# Side-chain substitutions in a minibinder against a bacterial gamma-glutamylcyclotransferase

Target, a bacterial gamma-glutamylcyclotransferase: MERLFIYGTLQPGGPNEHVLTAIGGEWEPAVIKGNLMEAGWGASMGYPGLILDDRGNDVQGHVFASSNLSAKWADLDAFEGEEYERIVAPVTLLTGEQVQAHVYVLRA

Starting binder, 82 residues: SAKQIAKILKAFIRHGKYNIRFAREEPEKLTKEALLWVLRWFKEKAEEFFEVAKRLGNEELMKKLEELKEEAEEAIKEVEAQ

The two are predicted to dock like this:
């Protein structure tokens, strides 16, 4: 069972949700500590980048949990592209439980 | 920063092209309505992000975003004709 924290367009209801639906798994609301970098001005959040910061803001998102993720990391890495990197970080579920999850962050 | 915004726009363009290809190669994976919603989302965001690229003075991204919008429009017409 592996976990991916999702904060952008891959979330349920987002335009890239189908990428994760094809993998199959379960969603849970969660937060990660960091800051969002967004491309738009004055518009609703459309396409963010995340920068982790353990003293930063609570960034709302979801944990996607799936036993199928291990077979799909290469495909997901290619989808996200070189502008992002995948790291493991603590996330807090809405229940208060802290788990370790992979997350795509904006590469420095 | 302008460099970080440009990275996000590059990733957006990659993901838009992915969805156009997805709509053409695997249309059965989503309903017609869902495909159109995704393609229209990327078309509309390409228009918005064109203005962001323009404010950055980044002509390369402006051209790529205009091309993405046009490709999305073509894909929408193809899906509507199914």
């Amino acid at each position: 069972m592996e976990r991916l924290f999702i904060y952008g367009t891959l979330q349920p209801g987002g335009p890239n949700e189908h990428v994760l639906t094809a993998i199959g798994g379960e969603w849970e609301p969660a937060v990660i500590k960091g800051n969002l970098m967004e491309a738009g001005w004055g518009a609703s959040m459309g396409y963010p980048g995340l920068i982790l910061d353990d003293r930063g803001n609570d960034v709302q998102g979801h944990v996607f949990a799936s036993s199928n993720l291990s077979a799909k990391w290469a495909d997901l890495d290619a989808f996200e592209g070189e502008e992002y990197e995948r790291i493991v970080a603590p996330v807090t579920l809405l229940t208060g439980e802290q788990v370790q999850a992979h997350v795509y962050v904006l590469r420095a | 920063s302008a460099k970080q915004i440009a990275k996000i726009l590059k990733a957006f363009i990659r993901h838009g092209k992915y969805n156009i290809r997805f709509a053409r190669e695997e249309p059965e994976k989503l309903t017609k309505e869902a495909l159109l919603w995704v393609l229209r989302w990327f078309k509309e965001k390409a228009e918005e992000f064109f203005e962001v690229a323009k404010r950055l003075g980044n002509e390369e991204l402006m051209k790529k975003l205009e091309e993405l919008k046009e490709e999305a429009e073509e894909a929408i017409k193809e899906v509507e004709a199914q």

The site consists largely of target loops. Binder helix 1 runs from target M37 and A39, past Y47 and E83, to F79 and H18. Helix 2 meets target P15, Y47 and W41. All structures and binding effects described here are computed, not measured. Each design is compared with the working design, the best one up to that point, and every substitution is in the binder.

## Design 1: H15->Q

H15->Q, in helix 1, is predicted to be neutral. The histidine hydrogen-bonds to target Y47 and the F79 backbone, and packs against Y47, F79 and E80. Glutamine gives up the backbone bond and the E80 contact, but keeps the rest and adds hydrogen bonds to target T9 and N16. One polar network seems to replace another of similar value. The working design keeps H15.

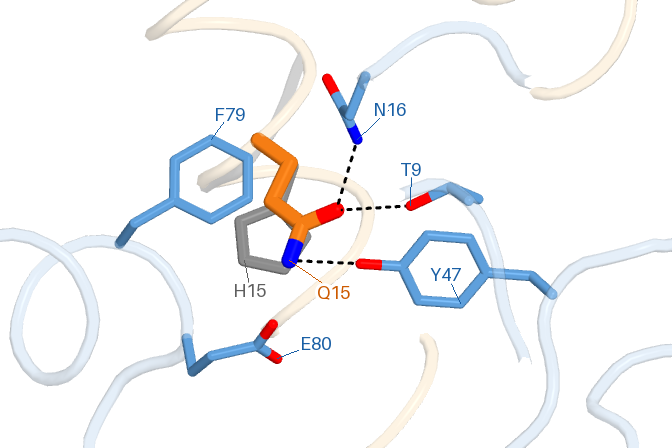
H15->Q with target T9, N16, Y47, F79 and E80, showing the old side chain in gray, the new one in orange and target residues in blue. Dashes in these pictures mark polar contacts in a single prediction; the discussion ignores those that don't recur across predictions.

## Design 2: V38->S

In helix 2, V38->S is predicted to weaken binding. Valine packs against target P15, whereas serine hydrogen-bonds to that residue's backbone. Other hydrogen bonds appear, including one from binder R14 to the target E80 backbone, while binder I5 loses target W41. The polar gains may not repay the lost nonpolar packing, and V38 stays.

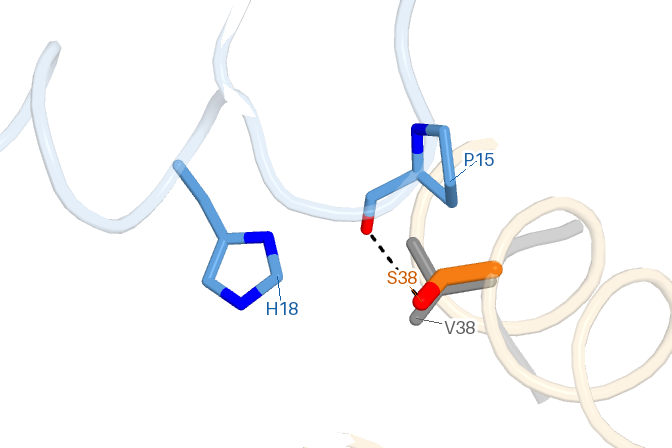
V38->S beside target P15 and H18.

## Design 3: I5->E

I5->E, near the start of helix 1, is predicted to be severely damaging. Isoleucine rests on target A39 and W41, and with glutamate the binder cannot be placed reliably. A carboxylate against these nonpolar groups would shed water without gaining a charged partner, a likely source of the penalty. The substitution is dropped.

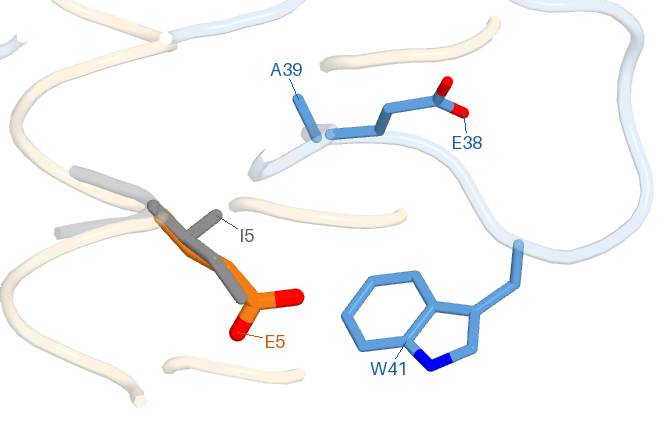
I5->E overlaid on the working design's pose, with target E38, A39 and W41.

## Design 4: H15->Y

Binding is predicted to weaken sharply with H15->Y. The histidine's bonds to target Y47 and F79 give way to an uncertain binding mode. Since glutamine is tolerated here, the histidine ring itself seems dispensable. Tyrosine is probably too large and rigid to fit its polar group among the same partners. H15 is retained.

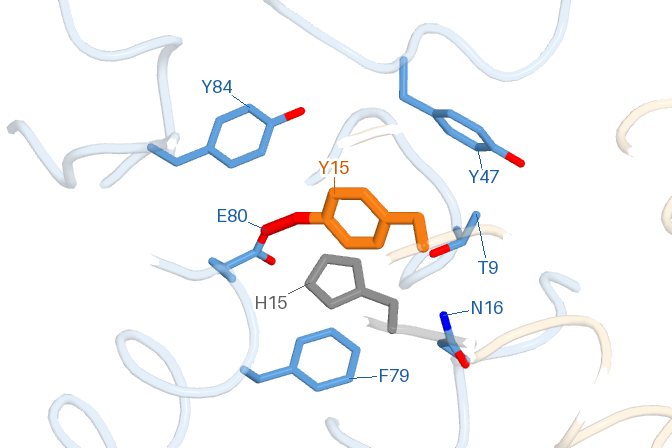
H15->Y among target T9, N16, Y47, F79, E80 and Y84.

## Design 5: E48->N

The helix 2 substitution E48->N is predicted to be strongly deleterious. Glutamate only grazes target A43, yet the variant has no dependable docking arrangement. So small a contact does not explain the result. Asparagine favors helices less than glutamate does, so the cost may arise within the binder. E48 remains.

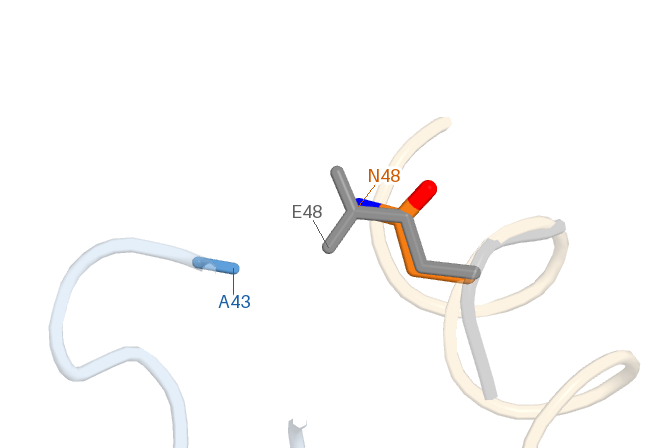
E48->N superimposed on the working design's pose, near target A43.

## Design 6: K45->F

K45->F, also in helix 2, is predicted to weaken binding greatly. Lysine lies at the fringe of target A43, S44 and G46, and with phenylalanine the placement of the binder becomes doubtful. This small-residue loop may accommodate a flexible, charged chain more readily than a rigid ring. The working design is unchanged.

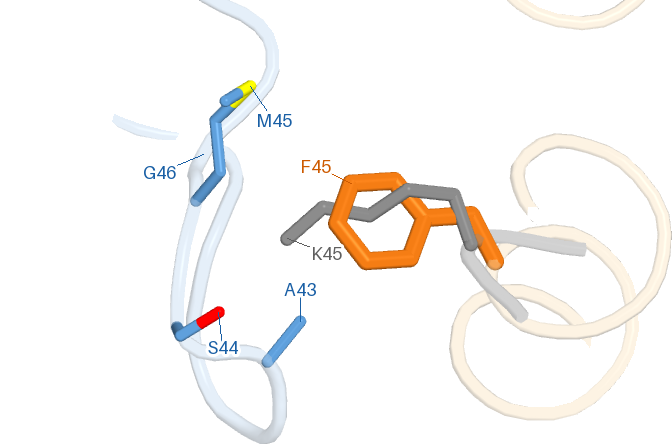
K45->F beside target A43, S44, M45 and G46.

## Design 7: F12->A

F12->A, in helix 1, is predicted to strengthen binding. Both side chains pack against target Y47. Elsewhere, binder F42 gains target P15, binder I5 moves from target W41 to M37, and binder W41 loses target T9. Removing the ring may relieve crowding and let both helices settle differently around Y47. This becomes the working design.

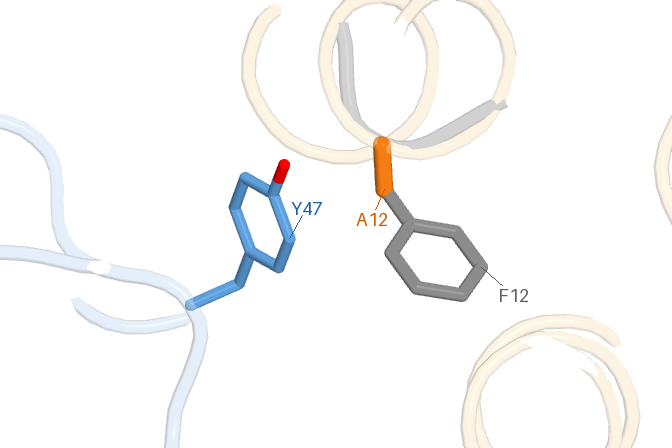
F12->A next to target Y47.

## Design 8: F49->N

For F49->N in helix 2, the predicted effect is severely damaging. Phenylalanine covers target A39, G40 and Y47, while asparagine scarcely reaches Y47. Binder H15 also loses its hydrogen bond to target Y47, and binder I5 and F42 lose target M37 and N16, respectively. The ring appears to brace much of the interface, and F49 is kept.

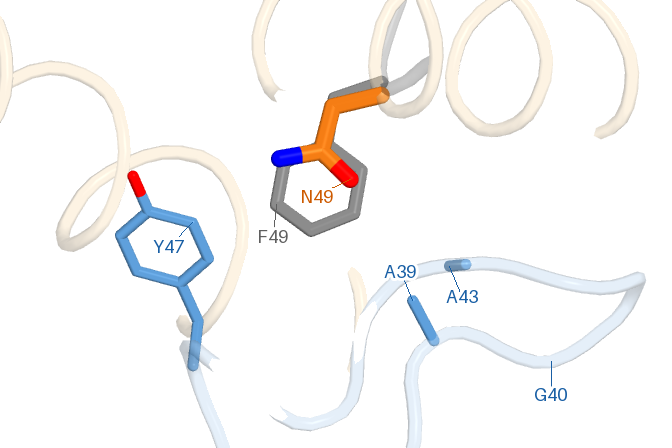
F49->N with target A39, G40, A43 and Y47.

## Design 9: Y18->K

Y18->K, in helix 1, is predicted to be highly deleterious. Tyrosine packs against target V19 and F79, and the lysine variant yields no credible bound arrangement. A slender, charged chain is probably a poor replacement for a broad ring on this hydrophobic patch. Y18 stays in place.

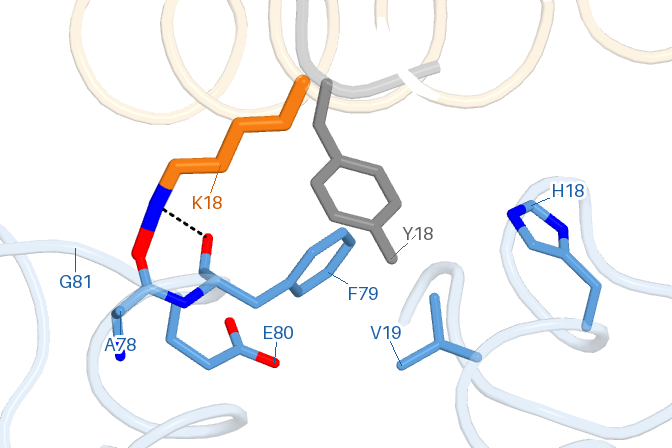
Y18->K near target H18, V19, A78, F79, E80 and G81.

## Design 10: I8->G

Binding is predicted to be far weaker after I8->G. This helix 1 isoleucine nestles among target M37, E38, A39 and Y47, and without it the complex is poorly defined. Glycine both removes the packing and makes a helix more flexible, and either could contribute. The substitution is not carried forward.

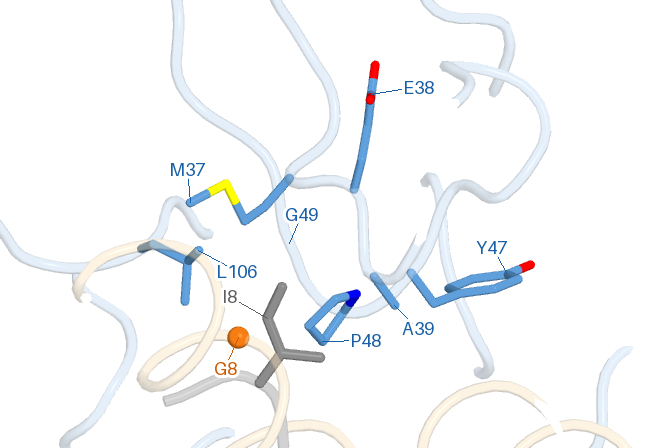
I8->G amid target M37, E38, A39, Y47, P48, G49 and L106.

## Design 11: W37->L

In helix 2, W37->L is predicted to be damaging. Tryptophan lies over target G14 and P15, whereas leucine makes no consistent contact with the target. Binder F42 loses target P15 as well. Flat aromatic rings pack well against glycine and proline, and leucine probably lacks the reach and surface to do the same here. W37 is retained.

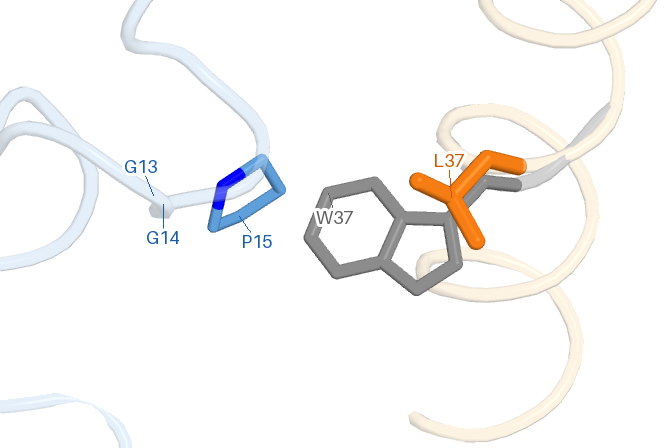
W37->L beside target G13, G14 and P15.

## Design 12: K10->V

K10->V, in helix 1, is predicted to be advantageous. Lysine packs against target E83 without forming a salt bridge, and valine keeps that packing. The contacts therefore offer no clear explanation for the gain, though they suggest that a positive charge is unnecessary here. V10 joins A12 in the working design.

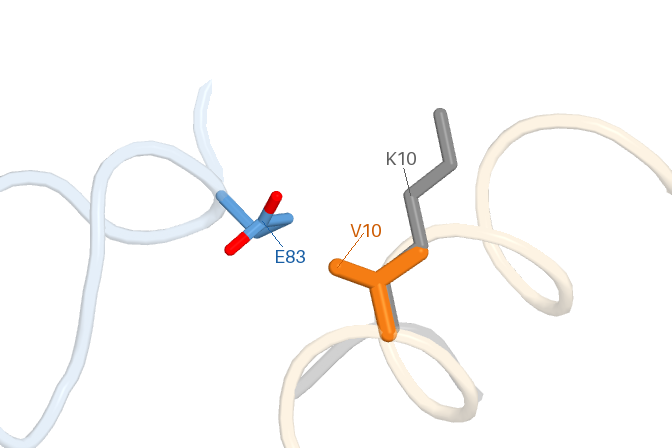
K10->V next to target E83.

## Design 13: A12->F

A12->F, which restores the original residue with V10 now present, is predicted to weaken binding. Position 12 still contacts target Y47, and binder L9 gains target A39. However, binder K7 loses its hydrogen bond to the target A108 backbone, and binder F42 loses target P15. The F42 contact thus accompanies alanine in both backgrounds, supporting the idea that the ring hinders seating. A12 stays.

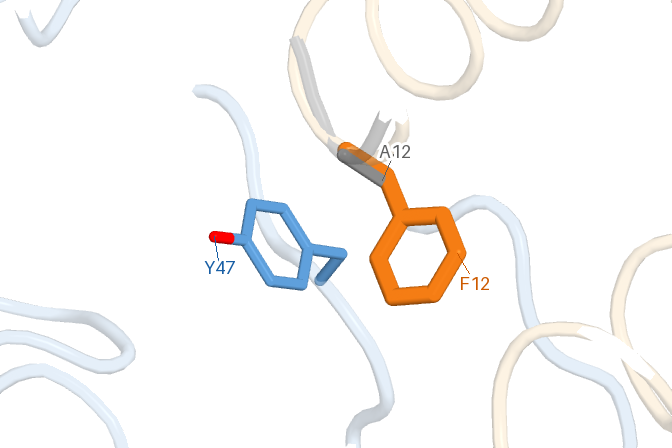
A12->F against target Y47.

## Design 14: Y18->L

Y18->L is predicted to be strongly damaging. The tyrosine's packing on target V19 and F79 is replaced by an unresolved binding mode. With leucine faring as poorly as lysine, hydrophobicity alone seems insufficient, and the size or flat shape of the ring probably matters. The working design keeps Y18.

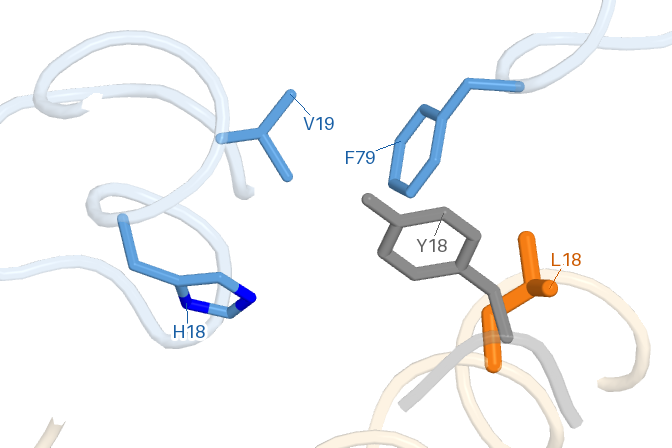
Y18->L with target H18, V19 and F79.

## Design 15: R14->Y

The helix 1 substitution R14->Y is predicted to weaken binding drastically. Arginine forms a salt bridge with target E83, hydrogen-bonds to the E80 backbone and packs on G81. The tyrosine variant cannot be positioned with confidence. A neutral ring probably cannot replace a long, cationic hydrogen-bond donor against this acidic loop. R14 remains.

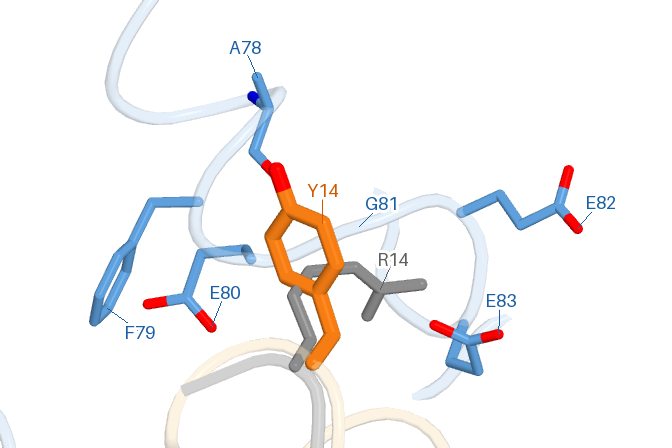
R14->Y overlaid on the working design's pose, with target A78, F79, E80, G81, E82 and E83.

## Design 16: K45->Y

K45->Y is predicted to be deleterious. In the working design, lysine now hydrogen-bonds to the target M45 backbone. Tyrosine instead packs against target M45 and Y47, and binder E44 also reaches M45. Meanwhile, binder F49 loses target Y47 and binder F42 loses target N16. As may be true of phenylalanine here, the ring seems to disturb its neighbors more than it helps. K45 is kept.

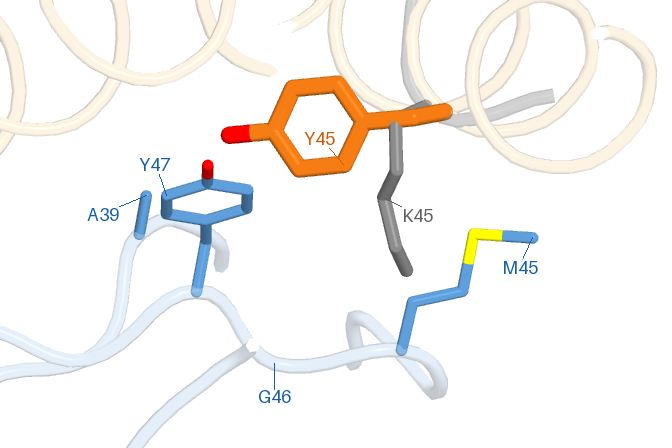
K45->Y near target A39, M45, G46 and Y47.

## Design 17: F49->Y

Binding is predicted to weaken with F49->Y. Tyrosine preserves the packing on target A39 and Y47, and adds G40 and a hydrogen bond to the Y47 backbone. Binder E48 gains a bond to the target W41 backbone, while binder F42 loses target N16. These mostly added contacts do not readily explain the decline, although burying a hydroxyl may carry a cost. F49 stays.

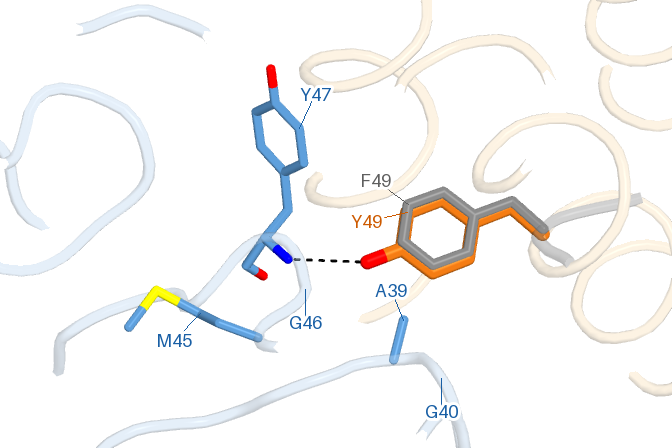
F49->Y with target A39, G40, M45, G46 and Y47.

## Design 18: R55->Y

R55->Y, in helix 2, is predicted to be tolerated, with essentially no change in binding. Arginine and tyrosine both pack against target W41. Each has a flat group suited to lying on a tryptophan ring, which may make them interchangeable here. The working design retains R55.

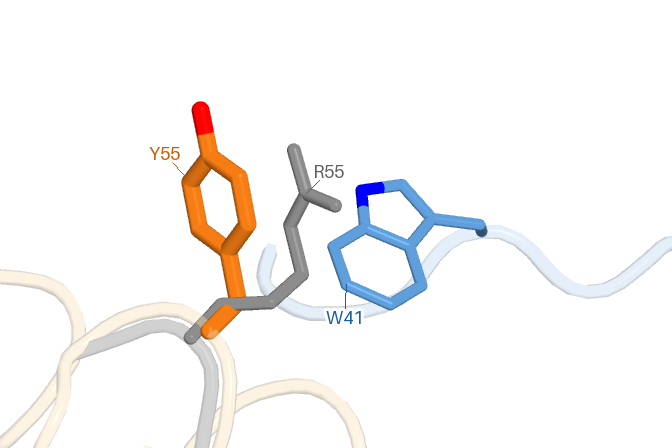
R55->Y beside target W41.

## The final design

The best design overall is design 12, which carries F12->A and K10->V. It is predicted to bind far more strongly than the starting binder, and its interface is modelled with confidence.

Final binder: SAKQIAKILVAAIRHGKYNIRFAREEPEKLTKEALLWVLRWFKEKAEEFFEVAKRLGNEELMKKLEELKEEAEEAIKEVEAQ

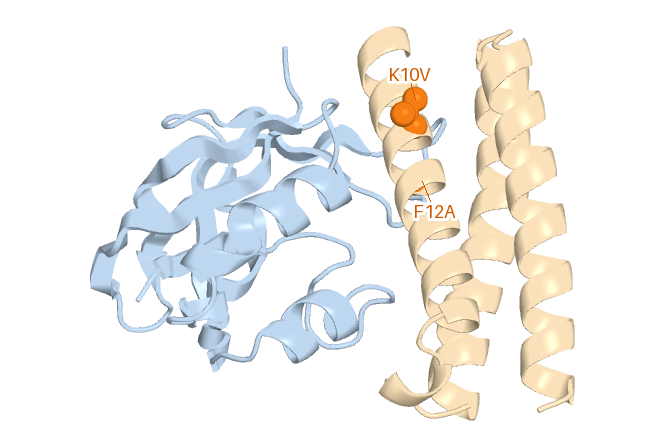
The final complex, with the target in pale blue, the binder in pale orange and the substituted side chains V10 and A12 as orange spheres.

## What the predictions favor

The predictions favor nonpolar packing on target M37, A39 and Y47, supplied by binder I5, I8 and F49. They also favor broad aromatic rings at binder Y18, over target V19 and F79, and at binder W37, over target G14 and P15. Leucine replaces neither ring. At binder position 38, valine is preferred to serine.

The polar anchors are binder R14, against the acidic loop at target E80 to E83, and a modestly sized hydrogen-bonding residue, histidine or glutamine, at binder position 15. Alanine is favored over phenylalanine at binder position 12, and valine over lysine at position 10. Position 55 accepts arginine or tyrosine against target W41.

The predictions argue against glutamate at binder position 5, glycine at 8, tyrosine at 14 or 15, phenylalanine or tyrosine at 45, and asparagine at 48 or 49. Even an added hydroxyl at position 49 is disfavored. On this target, extra contacts do not guarantee stronger predicted binding, and a residue with little target contact can still be costly to replace.